Researcher: The target is a coenzyme PQQ synthesis D family protein from Comamonadaceae, possibly one domain of it: MQVRCRCQRPLELALHVFEDGVAVFDERDGSLHALNPIAGEALGHLICNTALSDLELLRLILVEEPIESELEQVRVLLNELVSLGFAEYTTT
The starting binder is this nanobody: QVQLVESGGGLVQAGGSLRLSCAASGFSFRFRTTAWYRQAPGKEREWVAAISSILGTTKYADSVKGRFTISRDNAKNTVYLQMNSLKPEDTAVYYCYVKFFGEYWGQGTQVTVSA

Modelled complex:
């Protein structure tokens, strides 16, 4: 089973990129969230794609093949995006 | 406006060392995938080394492993490439590169290694 992640409400999130971070405006409730650049980049890819596995997401973020420790870390990042209500897990 | 400026290139004899620097303005290298690429005359641009955004993991092309070291100084917002045991085949223009909501390239700095 390959676990994938997708943005829950891609048309309702507006991303603004700043020097040291990414701001996310959630149009559903008018809230504003600050994300570090990695989290913001990950969310940006989830907004632009249907669903991504951890490996597919890392291939979009990195320049070379991911290693296992990077896969473990991106899973932590995806859990954070899910807990914020920006992403959800799906199954293939 | 994002700018990447490389420096530290030059002419060096085989076996020598050079340290390249890449300074950024308009964004921080912290938490962004950064890399060095190089291009020799008549060849395609090739990847040399990278710092992963996720963990800061360093990765190297096989041709440079053990000789080159990529590092980052977040306080100076600068990425370095320490090049040791240089060979004539390392002769190229070296480019600083950032991948973050697109691709950003420096102007390049020439490294020439004489036999």
């Amino acid at each position: 089973m390959q676990v994938r992640c997708r943005c829950q409400r891609p048309l309702e999130l507006a991303l603004h990129v700043f020097e040291d971070g990414v701001a996310v405006f959630d149009e559903r409730d008018g809230s504003l969230h600050a994300l570090n650049p990695i989290a913001g980049e990950a969310l940006g890819h989830l907004i632009c794609n249907t669903a991504l596995s951890d490996l597919e997401l890392l291939r979009l973020i990195l320049v070379e093949e991911p290693i296992e420790s990077e896969l473990e870390q991106v899973r932590v990042l995806l859990n954070e995006l899910v807990s914020l209500g920006f992403a959800e897990y799906t199954t293939t | 406006q994002v700018q990447l400026v490389e420096s530290g290139g030059g002419l060096v004899q085989a076996g020598g060392s050079l340290r390249l620097s890449c300074a950024a303005s308009g964004f921080s290298f912290r938490f962004r995938t950064t890399a060095w690429y190089r291009q020799a005359p008549g060849k395609e641009r090739e990847w040399v080394a990278a710092i992963s955004s996720i963990l800061g993991t360093t990765k190297y092309a096989d041709s440079v492993k053990g000789r080159f070291t990529i590092s980052r100084d977040n306080a100076k917002n600068t990425v370095y490439l320490q090049m040791n045991s240089l060979k004539p085949e390392d002769t190229a223009v070296y480019y600083c590169y950032v991948k973050f909501f697109g691709e950003y390239w420096g102007q390049g700095t020439q490294v020439t290694v004489s036999a």
With each chain numbered sequentially, how does it sit?

Modeller: All structures and outcomes here come from prediction, with nothing measured experimentally. The binder's CDR1 lies against target F18, E19, P37 and I38, and CDR2 meets the helix carrying E70 and Q73. CDR3 reaches from target V17 and E41 to the stretch from L60 to V63, while framework W47 rests on target E64.

Researcher: What happens with F31G+K59Y in the binder?

Modeller: F31 packs against target P37 and I38; K59 forms a salt bridge with target E70 and hydrogen-bonds to the E65 backbone. The candidate is far less likely to bind, by the model, and has no reliable pose. Losing either the ring or the charge could be responsible.

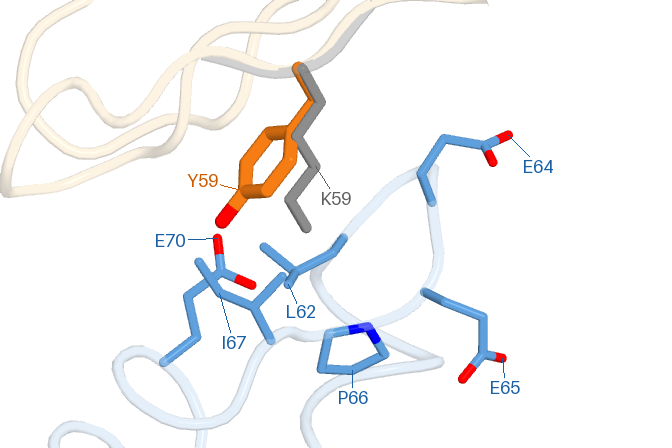
K59Y on the earlier pose near target E65 and E70, with the old side chain gray, the new one orange and target residues blue. Dashes in these pictures mark polar contacts in a single prediction; only those that persist from model to model count as bonds in the text.

Researcher: And T33Y?

Modeller: T33 hydrogen-bonds to the backbone of target I61 and touches L62 and V63. The substitution is computed to be strongly unfavorable. The placement becomes uncertain, perhaps because a rigid ring cannot fit so near the target's backbone.

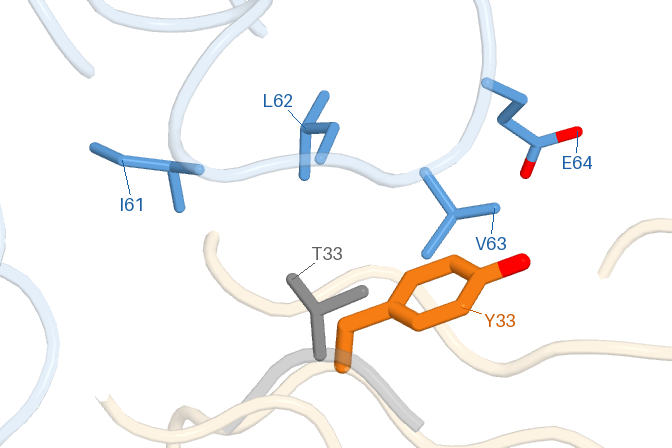
T33Y beside target I61, L62 and V63.

Researcher: How does R32H+L55Y fare?

Modeller: R32 hydrogen-bonds to the backbone of target F18 and E19 and touches P37; L55 lies against target S69, E70 and Q73. Binding is much less likely, by the model, with no convincing pose. Histidine may lack the reach, or tyrosine may be too bulky.

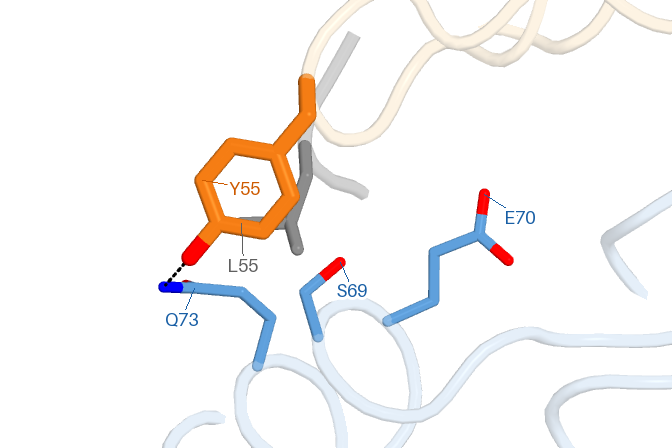
L55Y with target S69, E70 and Q73.

Researcher: What about T33D+L55G?

Modeller: These replace the threonine by target I61 and the leucine on the E70 helix. The pair is computed to be unfavorable. D33 still touches target L62 and V63, but its backbone partner switches from I61 to V63, and G55 only grazes Q73. Elsewhere, binder A35 and Y37 reach target V63, while I54 loses target L58. This candidate alone cannot apportion the cost.

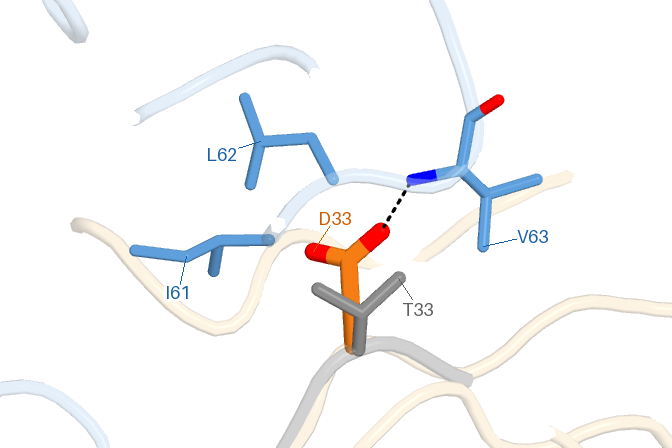
T33D next to target I61, L62 and V63.

Researcher: What does G26F+F101S do?

Modeller: G26 brushes target E19, while F101 covers target L15, V17, G40 and E41. By the model, this candidate is far less likely to bind. It finds no dependable pose, plausibly because serine cannot cover that partly hydrophobic patch, though G26F may contribute.

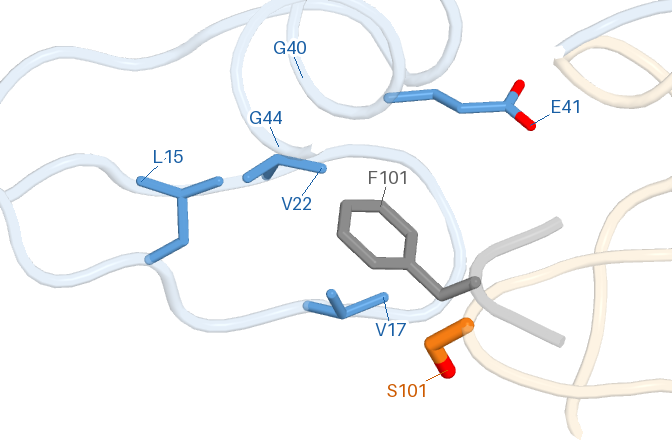
F101S on the earlier pose, near target L15, V17, G40 and E41.

Researcher: And L55V+K99V?

Modeller: L55 sits on the target's E70 helix; K99 hydrogen-bonds to the backbone of target L60 and L62 and touches V63. The combination is computed to be highly unfavorable, leaving the pose unresolved. Valine cannot donate lysine's side-chain hydrogen bonds, a possible cause that is not separated from L55V.

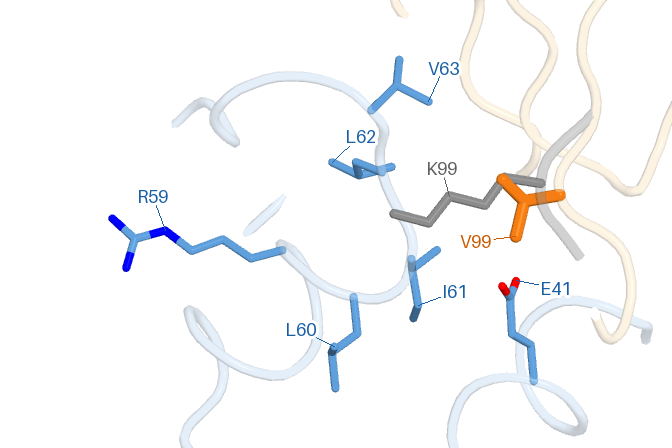
K99V on the earlier pose, beside target L60, L62 and V63.

Researcher: What about L55G alone?

Modeller: It removes the side chain touching target S69, E70 and Q73. The candidate is about as likely to bind, by the model, so the starting design stays. G55 hydrogen-bonds to Q73 through its backbone. Leucine seems dispensable, which points to T33D, alone or in combination, for the earlier pair's decline.

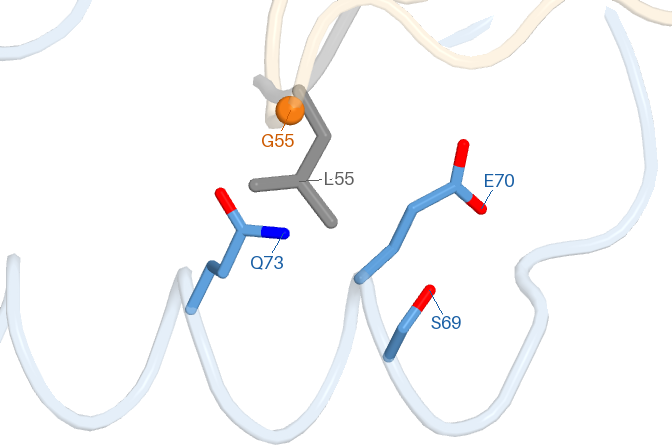
L55G facing target S69, E70 and Q73.

Researcher: And L55F?

Modeller: The same leucine on the helix becomes aromatic. This is computed to be very unfavorable. F55 packs against target L58, L62, E70 and Q73, with a backbone hydrogen bond to Q73, but binder I54 loses target L58 and K99 loses target V63. The ring may displace its neighbors, so extra contacts need not mean a better fit.

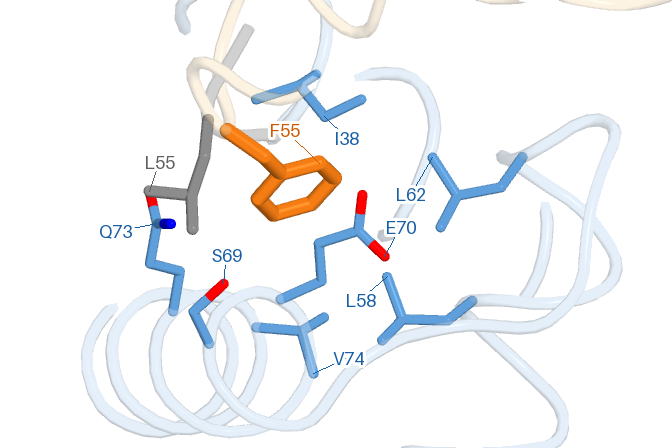
L55F among target L58, L62, E70 and Q73.

Researcher: How about Y97R+F101S?

Modeller: Y97 rests on target V63, and F101 on the patch around target V17. The result is much less likely to bind, by the model, and cannot be placed reliably. Both substitutions remove aromatic packing. F101S recurs in poor candidates, but never alone.

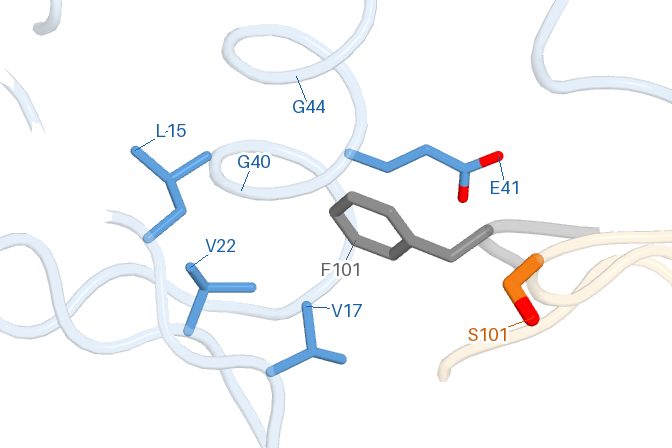
F101S near target L15, V17, G40 and E41.

Researcher: What comes of T57R+K99V?

Modeller: T57 skims target I67 and E70; K99 bonds to the backbone of target L60 and L62. Together they are computed to be strongly unfavorable, without a settled pose. Losing the lysine is again suspect, although arginine could also crowd the interface.

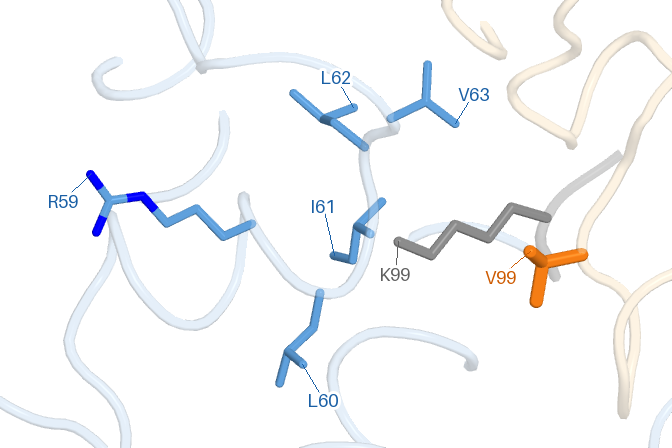
K99V on the earlier pose, by target L60, I61, L62 and V63.

Researcher: And F100T?

Modeller: F100 packs against target V17, P37 and E41. With threonine, binding is far less likely, by the model. No trustworthy pose emerges, probably because the short side chain leaves that space unfilled.

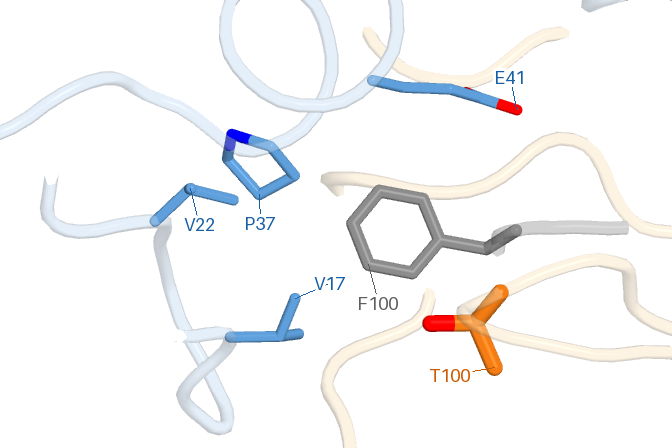
F100T on the earlier pose, near target V17, P37 and E41.

Researcher: What about F27Y+F100L?

Modeller: F27 has only a glancing contact with target E19, and F100 sits between target V17 and P37. This pair is computed to be very unfavorable, and its placement is unclear. Leucine may be a poor stand-in for a flat ring, but F27Y could also matter.

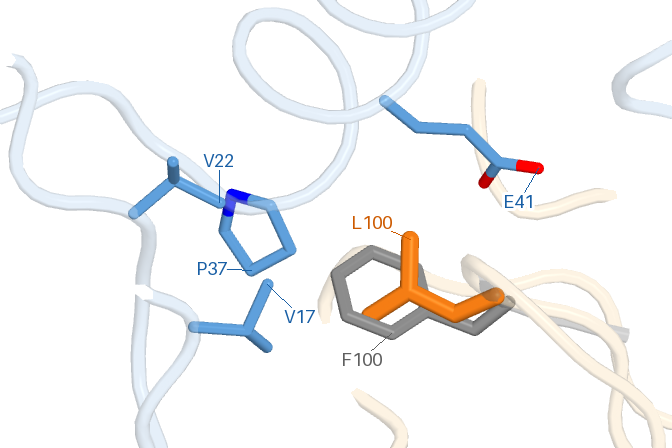
F100L with target V17, V22, P37 and E41.

Researcher: How does T34V do?

Modeller: T34 has no consistent contact with the target. The candidate is far less likely to bind, by the model, and lacks a reliable pose. Contacts do not explain this; the hydroxyl might support the shape of CDR1.

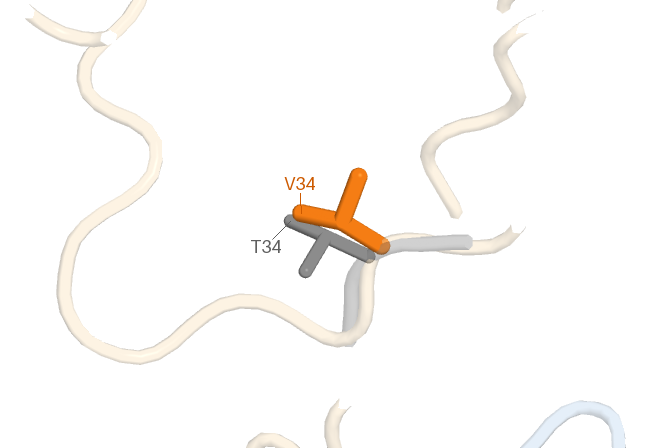
T34V, with no target residue close enough to draw.

Researcher: And S52A+T57P?

Modeller: S52 hydrogen-bonds to target E70, and T57 lightly touches target I67 and E70. The pair is computed to be highly unfavorable, with no clear pose. Alanine cannot make that bond, and proline may distort CDR2.

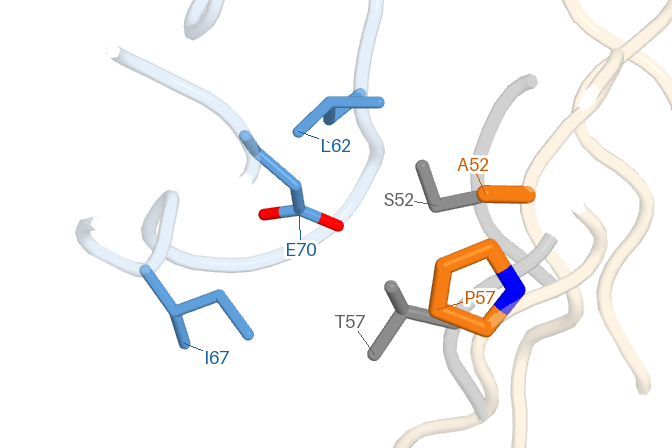
S52A+T57P on the earlier pose, near target L62, I67 and E70.

Researcher: What happens with S28R+R32K?

Modeller: S28 grazes target E19 and D20; R32 bonds to the backbone of target F18 and E19 and touches P37. This candidate is more likely to bind, by the model, and becomes the best design so far. R28 packs against target E19, K32 keeps the E19 backbone bond, and F101 gains target V22. Added positive charge may suit this acidic loop, though neither substitution is isolated.

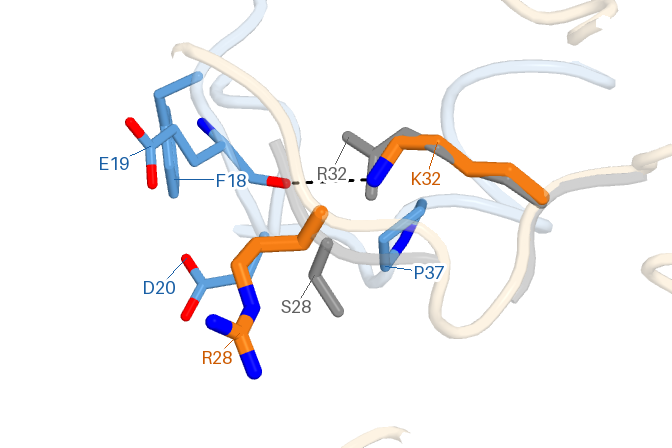
S28R+R32K beside target F18, E19, D20 and P37.

Researcher: On that design, what does R30E+T33E do?

Modeller: R30 has no lasting target contact, while T33 bonds to the backbone of target I61 and touches L62 and V63. The pair is computed to be favorable and joins the best design so far. E30 brushes target P37; E33 packs against L62 and V63 and bonds to the V63 backbone. Binder I54 gains target I38 and V74, and K32 regains P37. Aspartate at 33 has the same partners, so these contacts do not explain the difference; glutamate's length or R30E might.

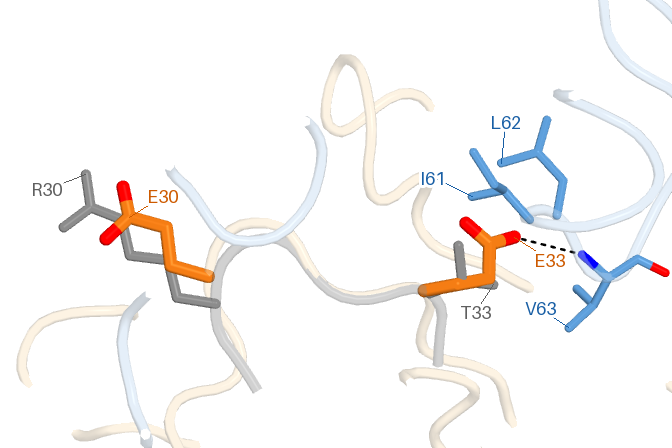
T33E, from R30E+T33E, with target I61, L62 and V63.

Researcher: And adding F100Y?

Modeller: F100 still lies against target V17, P37 and E41. By the model, the candidate is more likely to bind, and the substitution is kept. Y100 retains that packing, adds target E19 and hydrogen-bonds to the backbone of F18 and G21. Binder K32 gains a salt bridge with target D20, although K99 loses its bond to target L62. The ring presumably fills the space while the hydroxyl secures it.

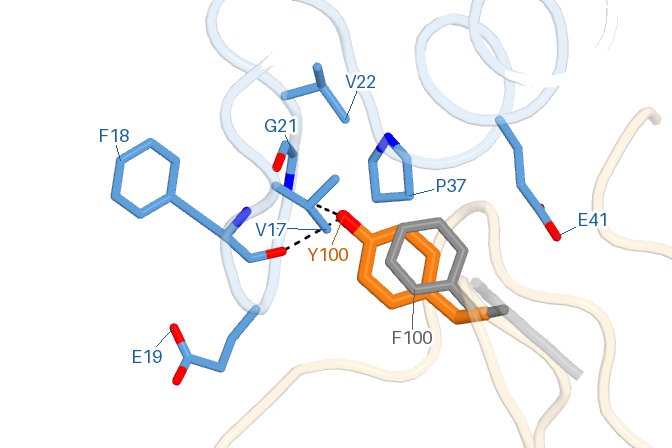
F100Y among target V17, F18, E19, G21, P37 and E41.

Researcher: Which design is best overall?

Modeller: The one carrying S28R+R30E+R32K+T33E+F100Y, which has a confidently predicted interface and is far more likely to bind than the start, by the model: QVQLVESGGGLVQAGGSLRLSCAASGFRFEFKETAWYRQAPGKEREWVAAISSILGTTKYADSVKGRFTISRDNAKNTVYLQMNSLKPEDTAVYYCYVKYFGEYWGQGTQVTVSA

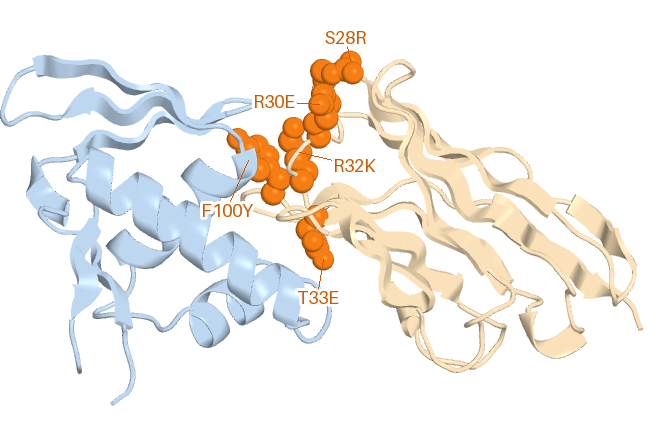
The final complex, with the target pale blue, the binder pale orange and the changed side chains as orange spheres.

Researcher: What does this target want from a binder?

Modeller: Most clearly, the predictions favor an aromatic at binder 100, preferably tyrosine, between target V17 and P37 and within reach of the F18 and G21 backbone. With evidence only from pairs, they favor positive side chains at binder 28 and 32 facing target E19 and D20, and glutamates at 30 and 33, the latter against target L62 and V63.

They also support keeping binder F31, Y97 and F101 for packing, K99 for the backbone near target L60, and S52, T57 and K59 as polar partners for target E70, though none is changed alone. Binder 55 accepts leucine or glycine. The substitutions to avoid are a bulky ring at 33 or 55, threonine at 100, and valine at 34, even though that position has no steady contact with the target.